Editing a minibinder against a Bacteroidota plasmid stabilization protein

The binder covers a helical face and an adjoining strand of its target, a plasmid stabilization protein from Bacteroidota. This surface mixes aromatic side chains with acidic ones. All structures and effects on binding described here come from computation, with none measured at the bench.

Target sequence: MKIKPFSTELSDEAEADFDKSYEFYYQDSPKVADTLFIRINLSFENIKQNPKSFPVAHKDVRKYVVKKFPFVIYYRIVDAVIQVAAIFHTSRNSEIWDERI

Starting binder, 93 residues: MKFKVRVRTLRASDGSEFKKFVIRDEESGAVFIFLVRVRGRGRDISEALERARREVVSRFAGSNPEQLARNIAEAADLPDGEEITISVSRLAV

A model of the two together, with the target as the first chain:
């Protein structure tokens, strides 16, 4: 089966989510914050490789659990674009439906 | 090869200042985020170039990594959130 390559875009809100998460770990350990940063980038790659293989969380929004960190990437697929909508700590999963998605 | 680059400033509670780069390779569609501490000395800018080079080599095989890293570092002067497209020559193998 041949499909167009997917591209990935981050919303302004998802970028802010990353910033807050990075700052949170950075103040205790820059090394741990850098590990989170690496895991987030790997997660984008994994989603791009199989964007329709991860569970639907709500409507057209899918979720990907970041390995080794308690974070979830919420994204949707529009045409050939993976739109990352949020990067939330797992304790916040119930809040995503309101304004972001 | 073309890349879209967006830069924002991130300030941590300890007074550290970073430039966050969000880079999208238009050819593959891949996206990458990285951060460089820029508060203080020009050494932090050299670290940005080195980190960008490592990310480019690992993610964008065949590109000119020095040209890409320099163009990304130059993008650090853009207004926060502004996105530009940069073009990079392909290295011969």
């Amino acid at each position: 089966m041949k499909i167009k390559p997917f591209s990935t875009e981050l919303s302004d809100e998802a970028e802010a989510d990353f910033d807050k998460s990075y700052e949170f770990y950075y103040q205790d350990s820059p090394k741990v914050a850098d590990t989170l940063f690496i895991r987030i980038n790997l997660s984008f790659e994994n989603i791009k490789q199989n964007p329709k293989s991860f569970p639907v969380a709500h409507k057209d929004v899918r979720k990907y659990v970041v390995k080794k960190f308690p974070f979830v990437i919420y994204y949707r697929i529009v045409d050939a674009v993976i739109q990352v909508a949020a990067i939330f700590h797992t304790s916040r999963n119930s809040e995503i439906w309101d304004e972001r998605i | 090869m073309k890349f879209k680059v967006r830069v924002r400033t991130l300030r941590a509670s300890d007074g550290s200042e970073f430039k966050k780069f969000v880079i999208r390779d238009e050819e593959s569609g891949a996206v990458f985020i990285f951060l460089v501490r820029v508060r203080g000395r020009g050494r932090d800018i050299s670290e940005a170039l080195e980190r960008a080079r490592r990310e480019v080599v690992s993610r964008f095989a065949g590109s000119n990594p020095e040209q890409l890293a320099r163009n990304i570092a130059e993008a650090a002067d853009l207004p926060d959130g502004e996105e530009i497209t940069i073009s990079v020559s392909r290295l011969a193998v």

Each mutant is built on the best design so far, the incumbent, and compared with it. Edits are always to the binder.

1. Changing serine 13 to threonine and isoleucine 33 to tyrosine sharply reduces predicted affinity. In the incumbent, loop residue Ser13 only grazes target Gln27, while Ile33, on the third strand, lies against target Leu10, Phe18 and Phe44. The mutant cannot be placed reliably on the target. Tyrosine may be too bulky for that hydrophobic patch, but the edits are not separated. Both are dropped.

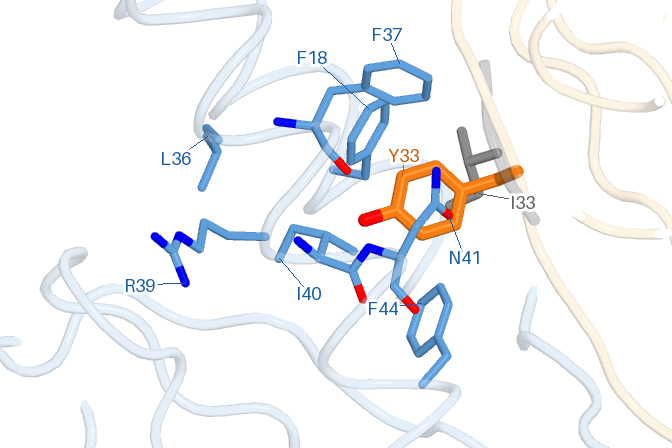
Isoleucine 33 to tyrosine, laid onto the earlier pose near target Phe18, Phe37, Asn41 and Phe44, with the old side chain gray, the new one orange and target residues blue. In every panel, a dashed line is a polar contact in that particular model; the text goes by what most predictions agree on, which may be fewer bonds.

2. Relative to the incumbent, leucine 10 to valine with lysine 20 to arginine seems to favor the modelled complex strongly. Val10, on the first strand, keeps the contact with target Asp19. Arg20, on the second, retains lysine's salt bridges to target Glu15 and Asp19 and now packs against Glu15. Its broad guanidinium group may suit this acidic pair, though credit is shared. Binder Arg8 loses its salt bridges, yet this mutant becomes the incumbent.

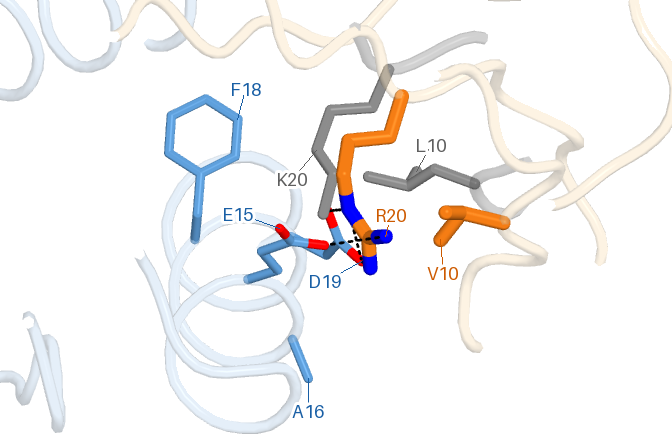
Lysine 20 to arginine and leucine 10 to valine, with target Glu15, Phe18 and Asp19.

3. With glycine 29 to glutamate, valine 31 to leucine and alanine 52 to valine, predicted binding is better. On the third strand, position 29 trades a backbone hydrogen bond to target Thr8 for packing against Pro5 and Ser7. Leu31 keeps target Thr8 and Phe44 but loses Leu10. Val52, on the first helix, reaches target Phe37, where alanine made no lasting contact. Added packing plausibly explains the gain, and all three edits carry forward.

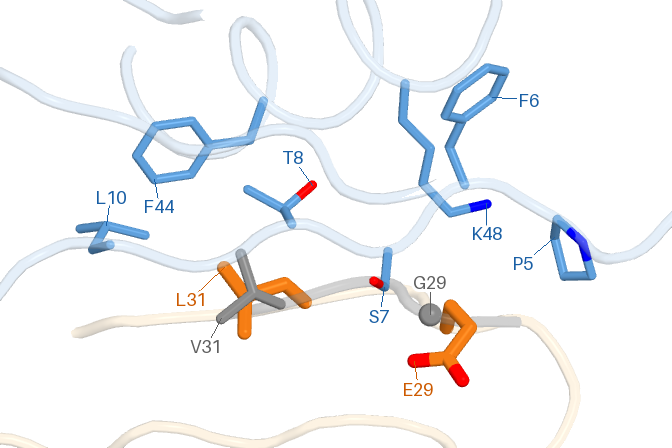
Valine 31 to leucine and glycine 29 to glutamate, with target Pro5, Ser7, Thr8 and Phe44.

4. Arginine 24 to glutamine, isoleucine 33 to histidine and arginine 59 to asparagine together give a large predicted regression. Second-strand position 24 loses its hydrogen bond to the backbone of target Thr8, and helical position 59 loses target Glu45. His33 still touches target Phe18, but both it and Leu31 leave Phe44. A polar ring may fit that patch poorly, although any of these losses could matter. The incumbent stays.

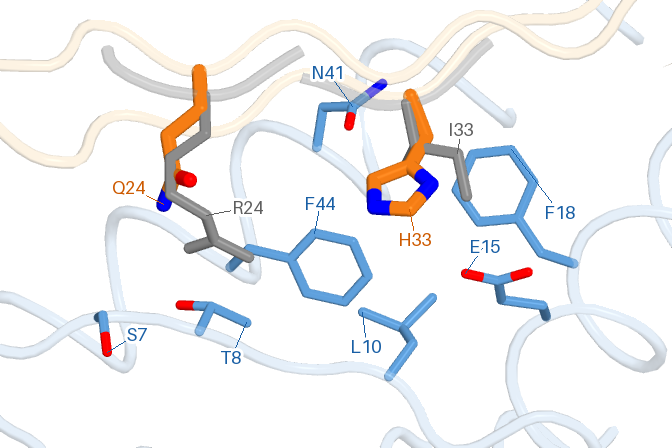
Isoleucine 33 to histidine and arginine 24 to glutamine, with target Ser7, Thr8, Phe18 and Phe44.

5. Modelled binding after alanine 48 to aspartate improves. This first-helix position had no stable contact and now just brushes target Tyr26, while binder Arg39 gains a hydrogen bond to that tyrosine. The aspartate may help position the arginine, since its own contact explains little. The edit is kept.

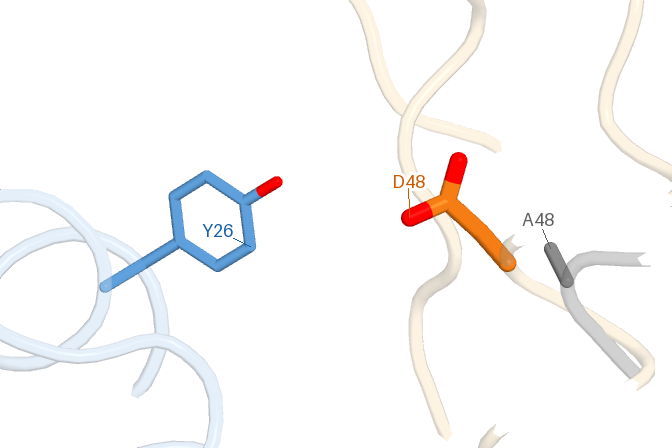
Alanine 48 to aspartate, with target Tyr26.

6. The glutamate 27 to leucine mutant comes out at predicted parity. Either side chain in this loop only skims target Pro5, so removing the charge presumably changes little at the interface. Glu27 stays.

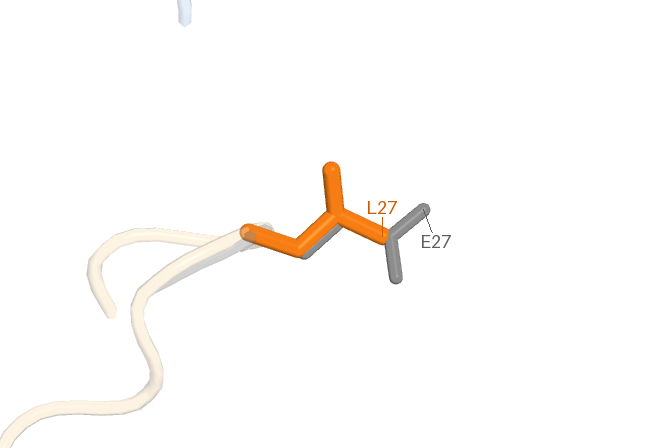
Glutamate 27 to leucine, with no target residue near enough to draw.

7. Substituting aspartate 14 to phenylalanine and aspartate 48 to glutamate reduces predicted affinity. Loop residue Phe14 removes a like-charge pairing with target Glu23 and lies against Glu23, Tyr26 and Gln27. Glu48 hydrogen-bonds to target Tyr26. However, binder Arg39 loses its bond to Tyr26 and Val52 leaves target Phe37. These indirect losses may outweigh the attractive new contacts. Neither edit is kept.

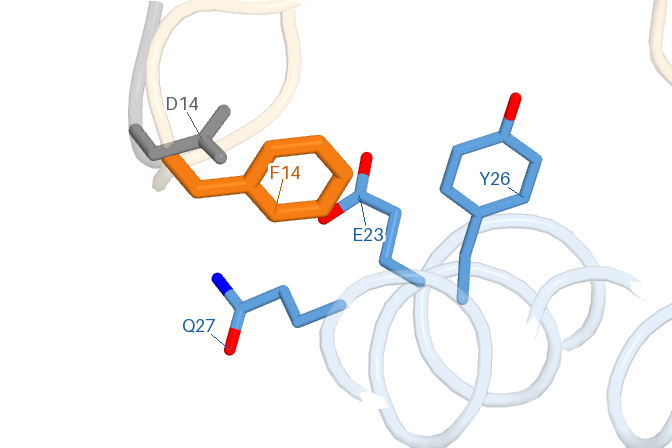
Aspartate 14 to phenylalanine, with target Glu23, Tyr26 and Gln27.

8. Against the incumbent, leucine 35 to alanine with glutamate 55 to tyrosine appears to favor the computed complex. Third-strand Ala35 gives up target Phe18 and Asp19, but stays against Tyr22 and adds a backbone hydrogen bond to it. On the first helix, Glu55 touched target Ile38, whereas Tyr55 covers both Ile38 and Phe37, a natural setting for an aromatic ring. Binder Asp48 also gains a hydrogen bond to target Tyr26. Both edits carry forward.

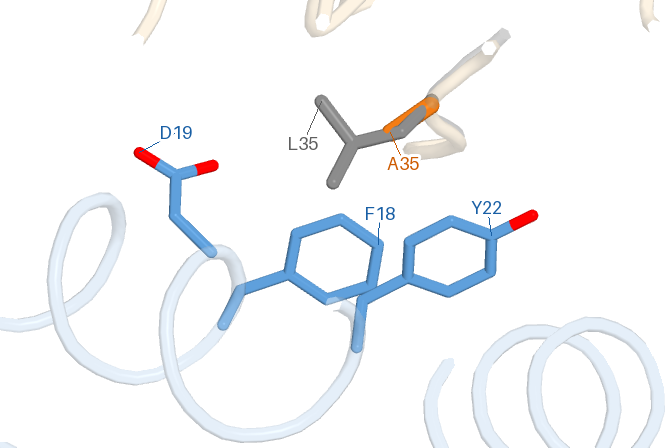
Leucine 35 to alanine, with target Phe18, Asp19 and Tyr22.

9. If glutamate 29 to methionine is made, binding is expected to be comparable. Glutamate here lies against target Phe6 and Ser7, and methionine against Pro5 and Ser7. The negative charge therefore seems dispensable, though Glu29 remains in the incumbent.

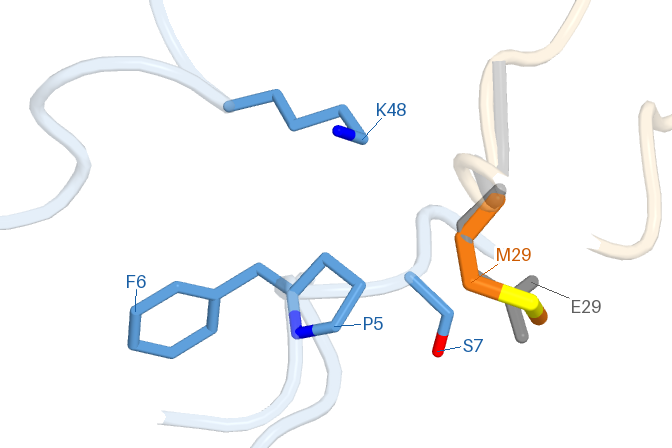
Glutamate 29 to methionine, with target Pro5, Phe6 and Ser7.

10. Arginine 6 to tyrosine with arginine 20 to tyrosine falls far behind the incumbent in predicted binding. No dependable arrangement of the complex emerges. First-strand Arg6 was only glancing target Glu15, but Arg20 formed salt bridges to Glu15 and Asp19 that neutral tyrosine cannot replace. That loss is the likelier cause, although it is not isolated. Both arginines stay.

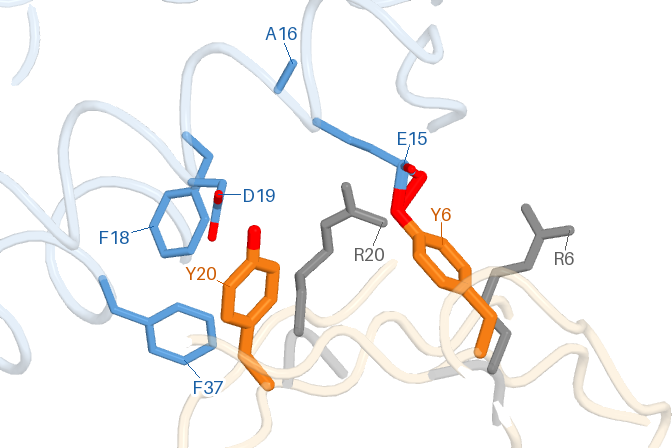
Arginine 20 to tyrosine and arginine 6 to tyrosine, with target Glu15, Phe18 and Asp19.

11. After phenylalanine 34 to alanine, alanine 35 to glutamine and aspartate 77 to serine, modelled binding deteriorates greatly. The binder's placement again becomes uncertain. Third-strand Phe34 had rested on target Phe37 and Ala35 on Tyr22, while second-helix Asp77 had no lasting contact. Removing an aromatic ring and adding a polar side chain next door may both disturb this strand. The mutant is discarded.

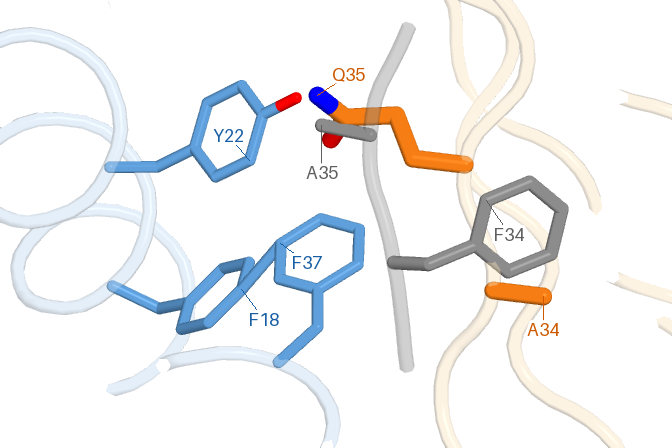
Alanine 35 to glutamine and phenylalanine 34 to alanine, with target Phe18, Tyr22 and Phe37.

12. The isoleucine 33 to glutamate mutant shows a large predicted affinity loss. Glu33 keeps the backbone hydrogen bond to target Asn41 and the contact with Phe18, but loses Phe44 and brings a negative charge near Glu15. New salt bridges from binder Arg8 do not compensate. This lone edit suggests that the site needs a nonpolar side chain, and Ile33 stays.

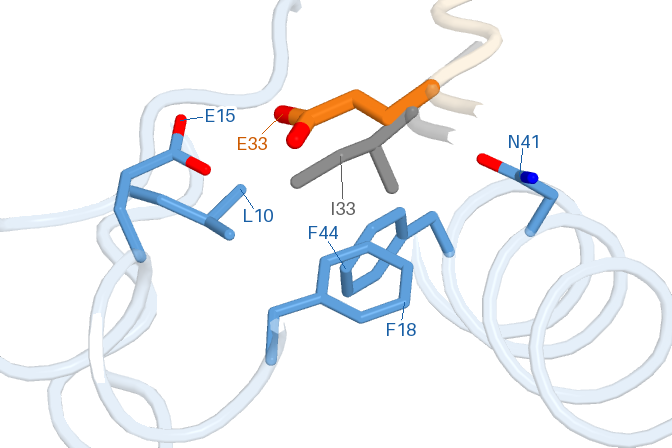
Isoleucine 33 to glutamate, with target Glu15, Phe18, Asn41 and Phe44.

13. The alanine 35 to leucine substitution is neutral for predicted affinity. Leucine regains target Phe18 and Asp19 but gives up the backbone hydrogen bond to Tyr22, apparently an even exchange. Because this reverses one edit of mutant 8 without cost, Tyr55 probably supplied that gain. Ala35 is retained.

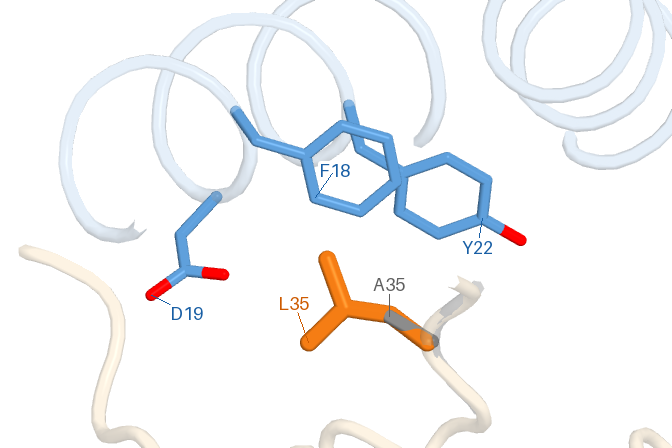
Alanine 35 to leucine, with target Phe18, Asp19 and Tyr22.

14. Arginine 6 to alanine, phenylalanine 34 to valine and arginine 51 to aspartate seem to disfavor the modelled complex strongly. Ala6 loses only a marginal contact, and Val34 still touches target Phe37. First-helix Arg51 had a hydrogen bond to target Tyr22, packing against Pro30 and a salt bridge to Asp34. Asp51 loses these and puts a like charge beside Asp34. Charge reversal is a plausible cause, though not tested alone. The incumbent stands.

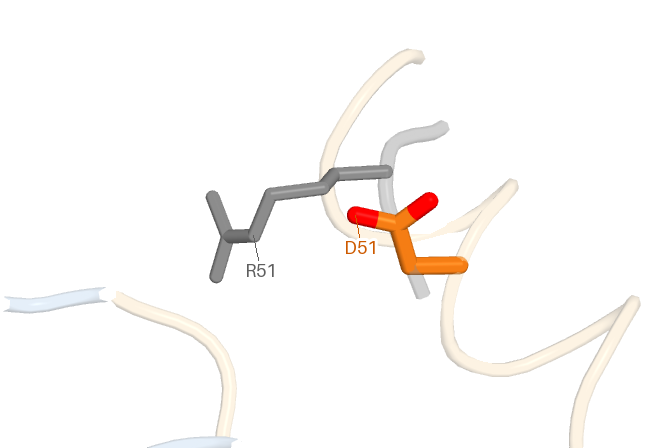
Arginine 51 to aspartate, with the old binder laid onto the new pose and no target residue close enough to draw.

15. With arginine 20 to lysine and glutamate 29 to glycine, predicted binding is much poorer. Both edits restore starting residues. Lys20 still forms salt bridges to target Glu15 and Asp19, and Gly29 recovers its backbone bond to Thr8 while losing Phe6 and Ser7. Elsewhere, binder Arg51 loses its bond to target Tyr22. The contacts do not readily explain so large a drop, and neither reversal is kept.

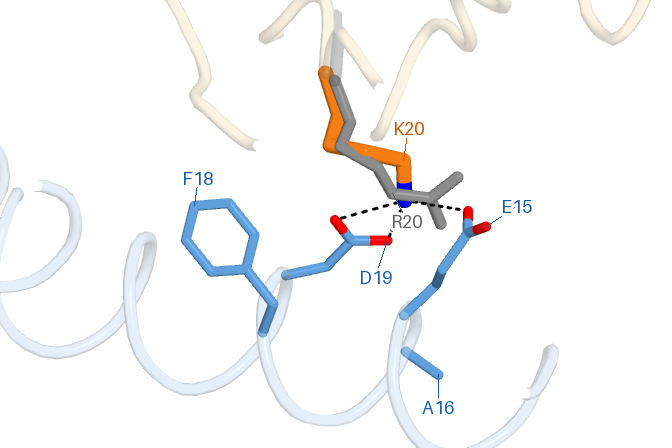
Arginine 20 to lysine, with target Glu15, Phe18 and Asp19.

16. Alanine 12 to proline with phenylalanine 34 to tryptophan is a large computed regression. First-strand Pro12 keeps the contact with target Glu23. Trp34 extends from target Phe37 to Asp34 and Ile38, but binder Phe32 leaves Phe37 and Ala35 loses its bond to Tyr22. The larger ring may displace its neighbors, or proline may distort its strand. Both edits are rejected.

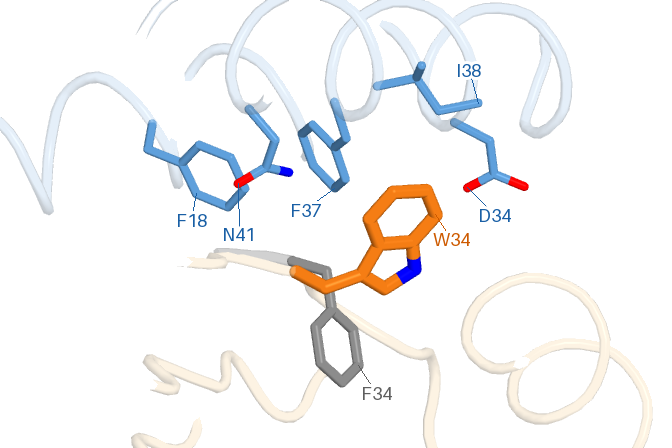
Phenylalanine 34 to tryptophan, with target Asp34, Phe37 and Ile38.

The best design overall is mutant 8, which has a confidently modelled interface and is predicted to bind far better than the start. It carries Val10, Arg20, Glu29, Leu31, Ala35, Asp48, Val52 and Tyr55.

Final binder: MKFKVRVRTVRASDGSEFKRFVIRDEESEALFIFAVRVRGRGRDISEDLERVRRYVVSRFAGSNPEQLARNIAEAADLPDGEEITISVSRLAV

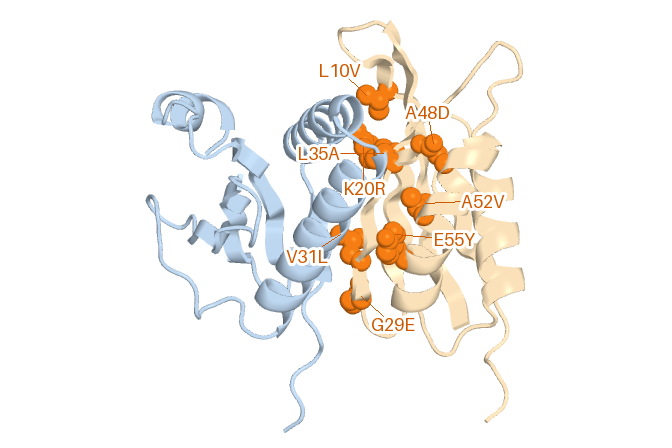
The whole final complex, with the target pale blue, the binder pale orange and side chains that differ from the start as orange spheres.

The predictions favor a hydrophobic third strand, with binder Leu31 and Ile33 on target Phe44, Ile33 also on Phe18, and Phe32 and Phe34 on Phe37. From the helix, Val52 and especially Tyr55 appear to add useful cover around target Phe37. The target's acidic residues are best met by positive charges, with binder Arg20 facing Glu15 and Asp19, Arg51 facing Asp34, and Arg59 facing Glu45. Target Tyr26 suits hydrogen-bonding partners, here Arg39 and Asp48.

There is predicted latitude for glutamate or leucine at binder position 27, glutamate or methionine at 29, and alanine or leucine at 35. The clearest thing to avoid is a negative charge at 33. Mutants with several edits also argue, less directly, against tyrosine or histidine at 33, a smaller or larger replacement for Phe34, and giving up Arg20 or Arg51.